Reading a serine-rich, lysine-lined site: a nanobody against a molybdate regulator

How does a binder hold a surface that is greasy in one spot and positively charged all around it? That is the problem posed by this site on the molybdate transport system regulatory protein from Lachnospiraceae. Helices and loops present a phenylalanine, an alanine and a tyrosine beside several serines, with lysines and an arginine close by. A binder has to cover the nonpolar part, satisfy the polar groups and answer the positive charge, all at once. The binder here is a nanobody, a single antibody domain that reaches its target mainly through three loops, CDR1, CDR2 and CDR3. The structures are computer models, and whether each mutation helps, hurts or changes nothing was also judged by computation, not measured at the bench.

Target sequence: MNYNYKVWLVNDDNVKFFGTGPMNLLKKTNELGSLNKAAQEMNMSYSKAFALIKKCENELSTKLLIRQVGGRDGGGSYITEEAKEFIQKYDDFNRRSNDAIKKIYNEIF

Starting nanobody, the first baseline: QVQLQESGGGLVQAGGSLRLSCAASGSLSDIDFVGWYRQAPGKQREFVAISYKEELIYAGSVKGRFTISRDNAKNTVYLQMNSLEPEDTAVYYCNVIIDDDEYWGQGTQVTVSA

Co-folded model of the target and the binder:
Amino acid sequence: MNYNYKVWLVNDDNVKFFGTGPMNLLKKTNELGSLNKAAQEMNMSYSKAFALIKKCENELSTKLLIRQVGGRDGGGSYITEEAKEFIQKYDDFNRRSNDAIKKIYNEIF
Amino acid sequence: QVQLQESGGGLVQAGGSLRLSCAASGSLSDIDFVGWYRQAPGKQREFVAISYKEELIYAGSVKGRFTISRDNAKNTVYLQMNSLEPEDTAVYYCNVIIDDDEYWGQGTQVTVSA
Repeated sequence: MNYNYKVWLVNDDNVKFFGTGPMNLLKKTNELGSLNKAAQEMNMSYSKAFALIKKCENELSTKLLIRQVGGRDGGGSYITEEAKEFIQKYDDFNRRSNDAIKKIYNEIF
Repeated sequence: QVQLQESGGGLVQAGGSLRLSCAASGSLSDIDFVGWYRQAPGKQREFVAISYKEELIYAGSVKGRFTISRDNAKNTVYLQMNSLEPEDTAVYYCNVIIDDDEYWGQGTQVTVSA
């Protein structure tokens, strides 16, 4: 027997704007240099990938992704320092939350 | 629930033009994301064009030849396809995103003969 959980961030209207999906998309975009390629690896449409990133940027009032001049296919994409910091915070939140939940799980079960 | 229906596909000779239409059952004025995709036989569905607010994004293979637009009064998204090539032969799909849900049309066949 084991457990699983999910955690995601919501705005003041309780609308989801960030979670493991957007985080992994940003990480893969930075690794591959292309949002489209990252979306393909995640079996996600380019439209969905773009919408997820724009939703995060709007809620955080900051840029998370920069596209270079020359378009997506020719210029590439990378994440901002703000995105790297936010990803680190979310990873830390996930890890520490899992540790706390694991402790509770072991006490109850 | 949004329903999408594409039209305007058909057979055209290389160098020709077609204009695809995608009629939406709901209001497009409340939809930030519209796009066009295509799928050739035996290939994965691929991105063609996206309209997000004021931003227009095109696949490299169609840039300069295709134009995405929309008419919110008619609840219709368009894809103007110029200088068509045999490699553009595919089923073309429109899509929209509403509240993180992705909606697709049924597709319209475009066939470009040499």

Residues are numbered sequentially along each chain, not by an antibody scheme. In the starting model, the binder's F33 (CDR1) and its CDR2 residues I50, Y52 and I57 cover the target's Y46, S47, F50, A51 and K54. Binder E55 pairs with target K54 and R67. In CDR3, I97 packs against target S47 and K48, D100 pairs with K55, and E102 hydrogen-bonds to S45. Framework residue Y37 hydrogen-bonds to S47 and to the backbone of Y46 and S47.

The first mutant carries one mutation, E102T, in CDR3. It is a much poorer predicted binder, so the baseline stands. E102 had been hydrogen-bonding to target S45. The model cannot settle on a placement for the mutant, so the role of T102 is unknown. Threonine is polar but shorter and uncharged, and it probably cannot stand in for glutamate here.

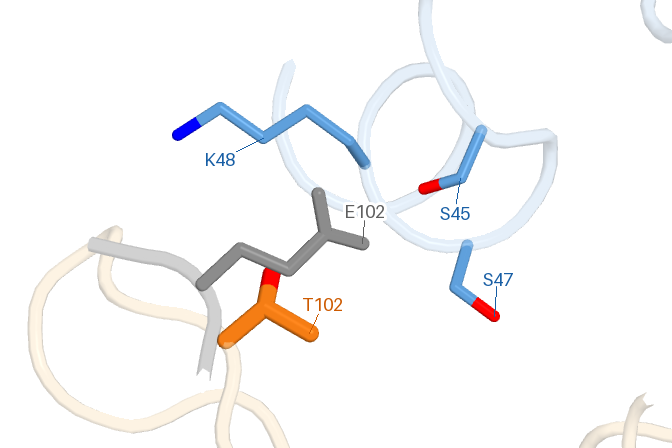
E102T in close-up, with the old side chain in gray, the new one in orange and target residues S45, S47 and K48 in blue. Each close-up shows one of several predicted models, with close polar atoms joined by dashes; the description keeps to bonds found in a majority of the models.

The next mutant combines F33Y in CDR1 with I97T and D100G in CDR3. It is expected to be a much weaker binder, and the baseline is kept. F33 had packed on target S47, F50 and A51, I97 on S47 and K48, while D100 paired with K55 and its backbone hydrogen-bonded to K48. With no reliable pose for the mutant, the new contacts are unknown. Two nonpolar side chains gain a hydroxyl and one negative charge disappears; any of these could be costly, and the trial cannot separate them.

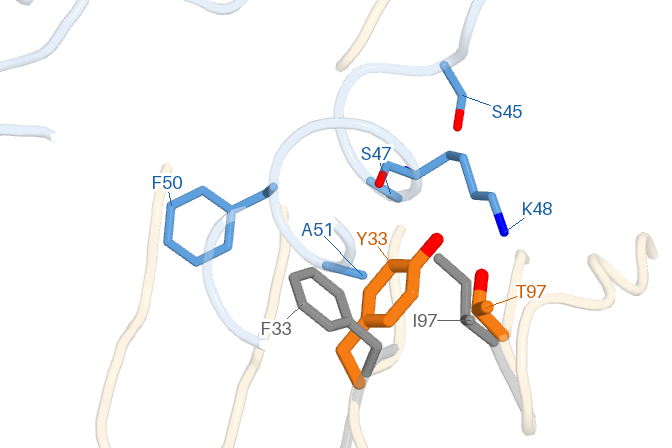
F33Y and I97T laid onto the earlier design's pose, with target residues S45, S47, K48, F50 and A51.

Another triple mutant brings Y52T in CDR2 together with D100T and E102L in CDR3. The combination is predicted to be strongly deleterious and is not carried forward. Y52 had packed on target F50 and K54 and hydrogen-bonded to N58; D100 and E102 had made the contacts already described. Both acids are lost beside a lysine-rich surface, which probably hurts, and E102T alone was already harmful. How much Y52T adds cannot be told.

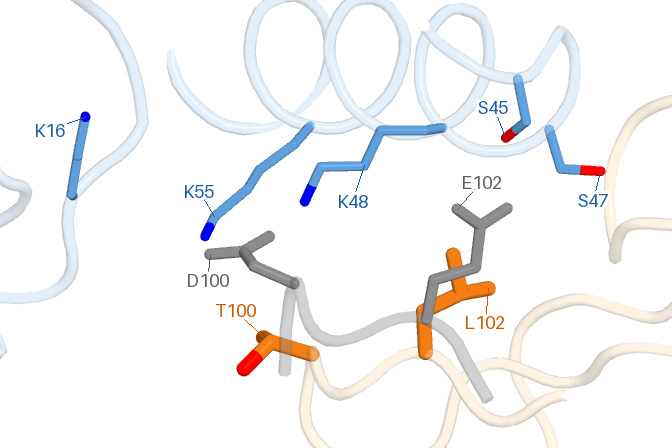
D100T and E102L laid onto the earlier design's pose, with target residues K16, S45, S47, K48 and K55.

I97V changes a single CDR3 residue. It is predicted to be neutral, and the baseline stays. I97 packs on target S47 and K48; V97 keeps S47 and exchanges K48 for A51, while the binder's W104 now reaches S45. Valine is only slightly smaller and just as nonpolar, which probably explains why so little changes.

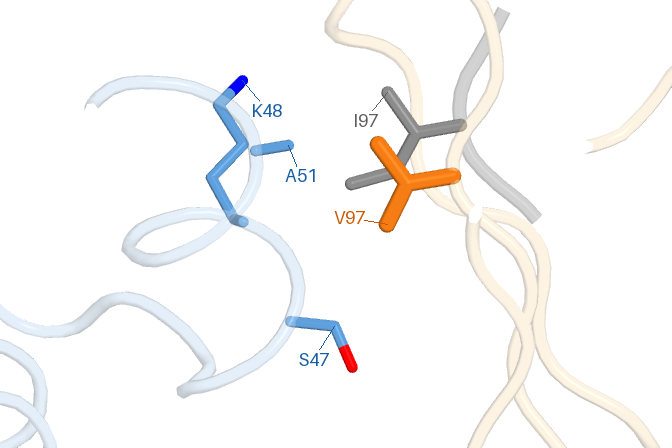
I97V in close-up, with target residues S47, K48 and A51.

The following mutant joins Y52P and E55I in CDR2 to D100Y in CDR3. As a predicted binder it is about equal to the baseline, which is retained. P52 still packs on target F50 but loses K54 and the hydrogen bond to N58. I55 gives up both salt bridges and only grazes R67. Y100 loses the salt bridge to K55 but packs on that lysine and on A51, and its backbone still hydrogen-bonds to K48. Tyrosine's large aromatic surface may offset some of the lost charge pairing, though the three effects are mixed together.

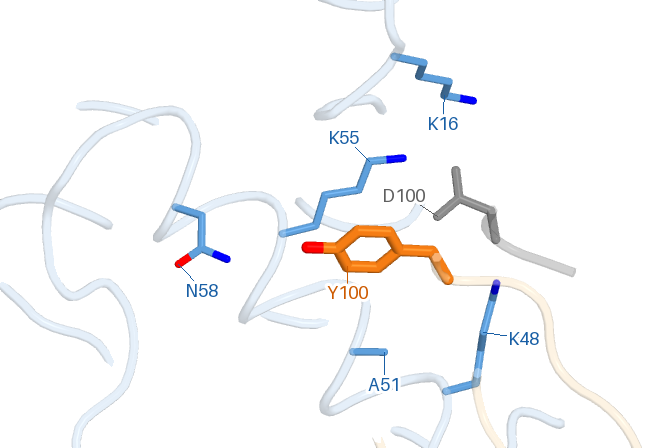
D100Y in close-up, with target residues K16, K48, A51, K55 and N58.

I97A returns to the CDR3 isoleucine and trims it further. This mutant is a poorer predicted binder, and the baseline remains. Where I97 packed on target S47 and K48, A97 holds no lasting contact. Y37 also stops packing on S47, and Y52 on F50, though W104 gains S45. Valine was tolerated here, so the likely problem is size: alanine is nonpolar too, but too small to fill the space.

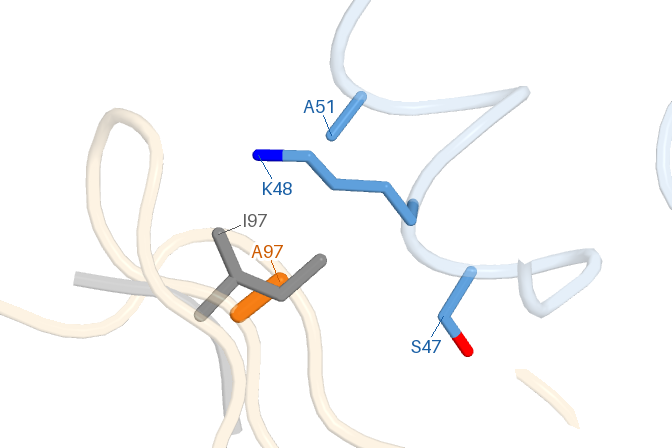
I97A in close-up, with target residues S47, K48 and A51.

Three mutations come next: F33Q in CDR1, with I50W and Y52I in CDR2. Together they make a much weaker predicted binder, and the baseline is unchanged. F33 had covered target S47, F50 and A51, I50 had packed on Y46 and S47, and Y52 had touched F50 and K54 and bonded to N58. The model gives no dependable placement for the replacements. A polar glutamine facing a nonpolar patch and a bulky tryptophan in place of isoleucine are both plausible causes, but neither is isolated.

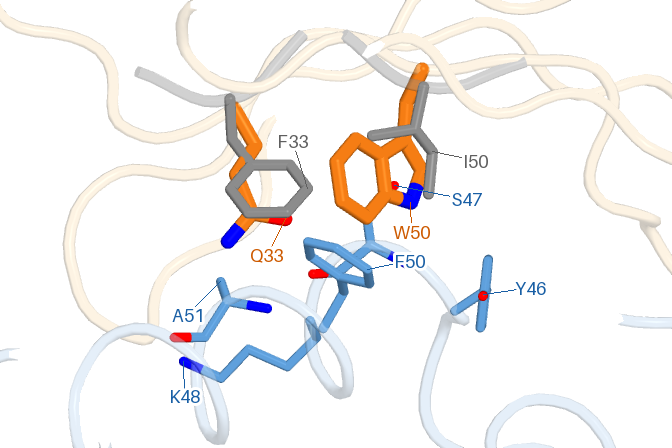
F33Q and I50W laid onto the earlier design's pose, with target residues Y46, S47, K48, F50 and A51.

Y52S now tests the CDR2 tyrosine alone. The mutant is a better predicted binder and becomes the new baseline. The contacts do not explain why: Y52 had packed on target F50 and K54 and hydrogen-bonded to N58, whereas S52 makes no steady contact. W104 does gain S45, but it did so in the neutral I97V and the poorer I97A as well. What can be said is that the tyrosine's contacts were not essential.

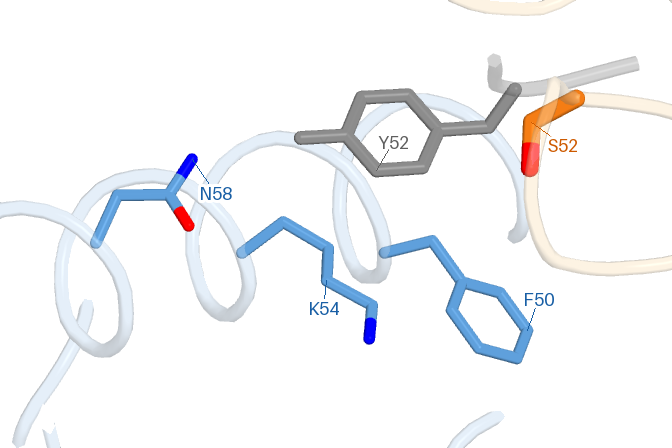
Y52S in close-up, with target residues F50, K54 and N58.

On the Y52S background, I50L and I57F in CDR2 are combined with N95L in CDR3. This mutant is predicted to bind far less well, so the baseline keeps its place. There, I50 packs on target Y46, I57 on F50, and N95 hydrogen-bonds to S47. No trustworthy pose emerges for the mutant. Leucine cannot make a side-chain hydrogen bond, so N95L is a reasonable suspect, but the other two changes may contribute.

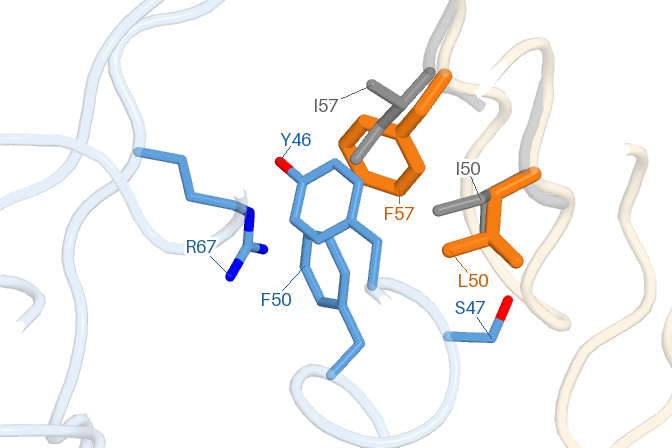
I57F and I50L laid onto the earlier design's pose, with target residues Y46, S47, F50 and R67.

A related mutant pairs I50M and E55D in CDR2 with the same N95L. It too is expected to be a much weaker binder, and the baseline does not move. E55 had packed on target F50 and paired with R67; aspartate keeps the charge but is shorter, and may not reach as well. N95L again removes a polar side chain that had bonded to S47. Since position 50 changes in both mutants, the shared failure cannot be pinned on N95L.

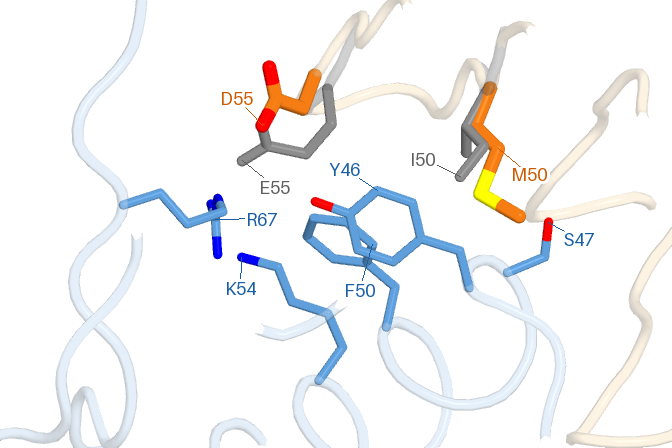
E55D and I50M laid onto the earlier design's pose, with target residues Y46, S47, F50, K54 and R67.

F33M replaces the CDR1 phenylalanine on its own. It gives a better predicted binder, and the baseline now carries both Y52S and F33M. F33 had packed on target F50, A51 and K54; M33 keeps F50 and A51 and takes S47 instead of K54. Nearby, I50 adds F50 and I97 adds A51. Methionine is nonpolar and flexible, which probably lets it hold the greasy patch without an aromatic ring.

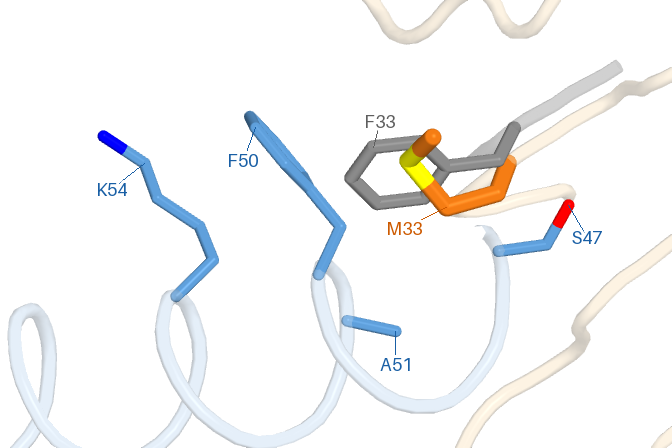
F33M in close-up, with target residues S47, F50, A51 and K54.

In CDR2, E54Q removes one negative charge. The effect is predicted to be neutral, and the baseline is kept. E54 had formed a salt bridge with target K54, and Q54 makes no steady contact. The neighboring E55 picks up the bridge to K54, which probably compensates.

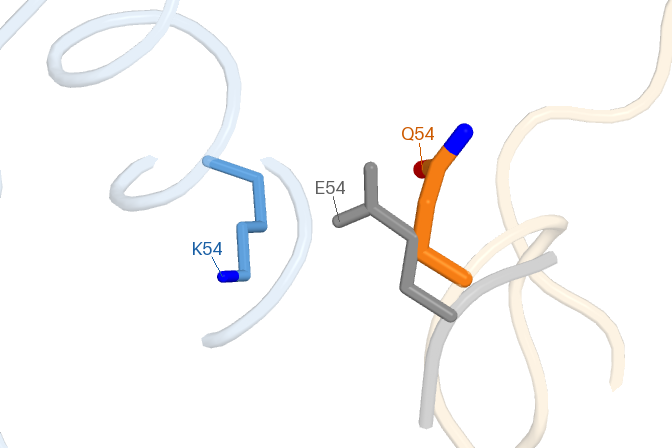
E54Q in close-up, with target residue K54.

S52N in CDR2 is then combined with I97S and E102G in CDR3. The result is a far poorer predicted binder, and the baseline holds. S52 had only grazed target F50, while I97 packed on S47, K48 and A51 and E102 bonded to S45. Serine is small and polar where a nonpolar side chain had packed, and glycine has no side chain to replace glutamate. Both losses probably matter; the part played by S52N is unclear.

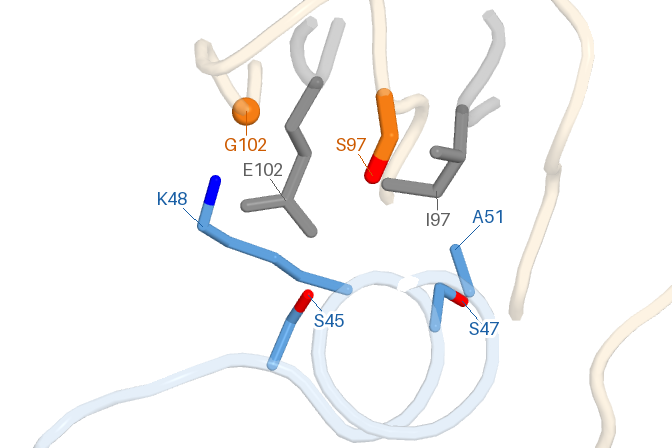
I97S and E102G in close-up, with target residues S45, S47, K48 and A51.

V34A shortens a CDR1 side chain. It makes no real difference to predicted binding, and the baseline stays. Neither V34 nor A34 has a steady contact with the target, which fits the result, although I97 does lose its packing on A51.

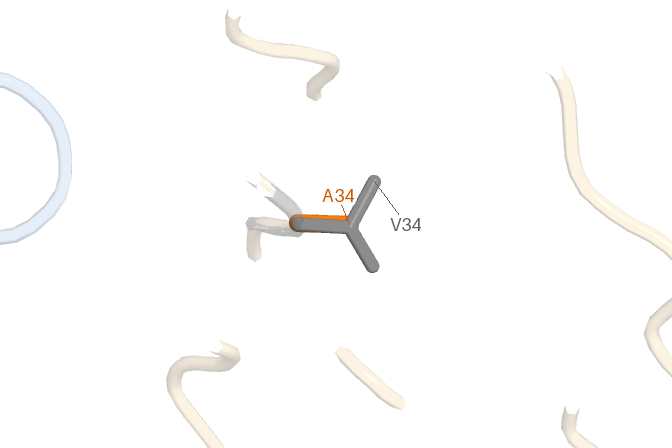
V34A in close-up; no target residue is close enough to be drawn.

A59D, at the end of CDR2, joins I97S and E102L in CDR3. This mutant is predicted to be strongly deleterious, leaving the baseline as it was. A59 had no steady target contact, whereas I97 and E102 were both engaged. The likely cost is again the loss of a nonpolar side chain at 97 and an acid at 102, though A59D cannot be cleared.

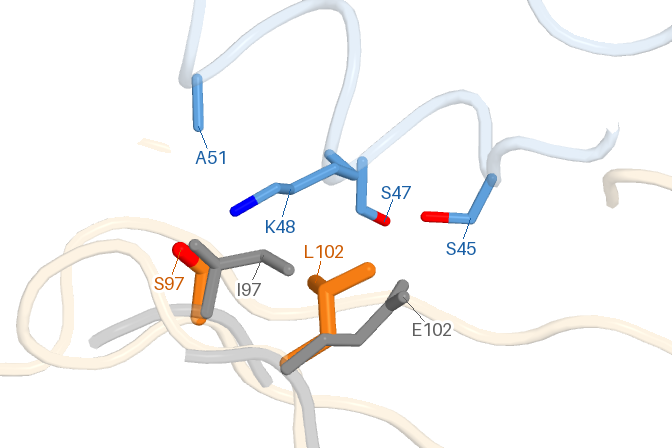
I97S and E102L laid onto the earlier design's pose, with target residues S45, S47, K48 and A51.

Three CDR1 mutations, I31F, M33G and V34A, are made together. The mutant is expected to be a stronger binder and becomes the baseline. F31, like I31, makes no steady contact. G33 merely brushes target A51 where M33 had packed on S47, F50 and A51, and A34 lightly touches S47. In CDR2, I50 gains S47 and S52 gains F50 and K54, but F47 loses N36, E54 loses K54 and E55 loses R67. Perhaps the smaller side chain at 33 lets CDR2 sit closer, but the contacts give no clear account. V34A alone was neutral, so I31F, M33G or the combination is the likelier source of the gain.

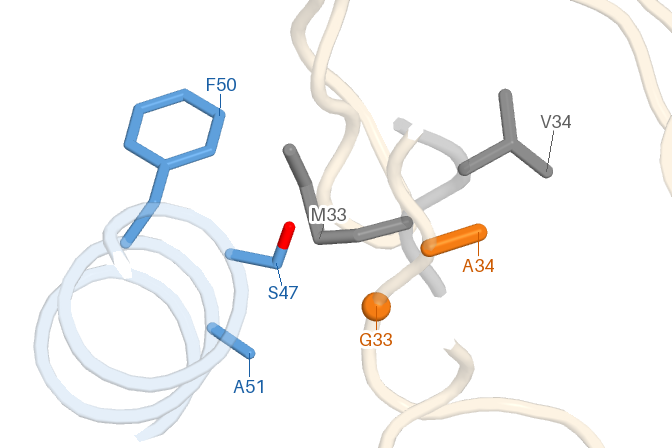
M33G and V34A in close-up, with target residues S47, F50 and A51.

This last mutant is the best design overall, and it is predicted to bind far better than the starting nanobody. It differs from the start by I31F, F33G, V34A and Y52S. Its modelled interface earns only moderate confidence.

Final nanobody: QVQLQESGGGLVQAGGSLRLSCAASGSLSDFDGAGWYRQAPGKQREFVAISSKEELIYAGSVKGRFTISRDNAKNTVYLQMNSLEPEDTAVYYCNVIIDDDEYWGQGTQVTVSA

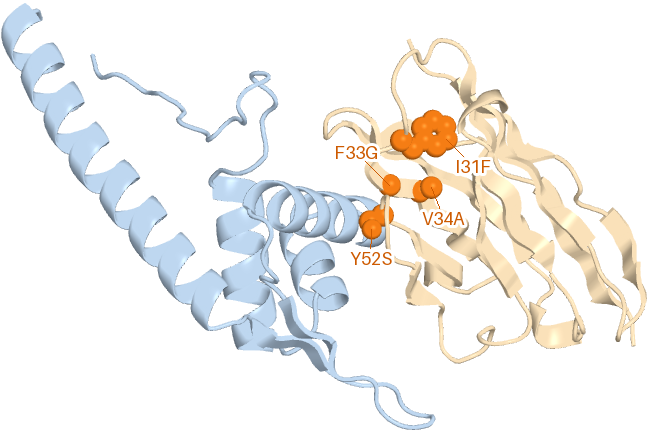
The whole final complex, target in pale blue and binder in pale orange, with the side chains that differ from the start as orange spheres.

What does this target want from a binder? The predictions favor a glutamate at 102, near target S45 and K48: threonine alone was very harmful, and leucine and glycine appeared only in failing combinations. At 97 they favor a medium-sized nonpolar side chain against S47, K48 and A51. Isoleucine and valine serve equally, alanine is too small, and serine and threonine occur only in mutants that fail.

Other positions call for more caution. Keeping N95, which bonds to target serines, and I50, which packs on Y46, S47 and F50, looks prudent, but their replacements were never tested alone. The same holds for I57 against F50 and R67. Acids suit the target's lysines, yet not every one is indispensable: E54Q was neutral, and a mutant lacking both E55 and D100 held its own with a tyrosine at 100. Y37, whose side chain bonds to S47 and to the backbone of Y46 and S47, was never varied.

Finally, large side chains are not needed everywhere. Serine at 52 is predicted to beat tyrosine, and position 33 accepts methionine, then glycine alongside other CDR1 changes, while tyrosine and glutamine there appeared only in failing groups. The predictions advise against stripping the acid from 102 or putting small or polar side chains at 97, and they suggest that more contact at a position does not always mean stronger binding.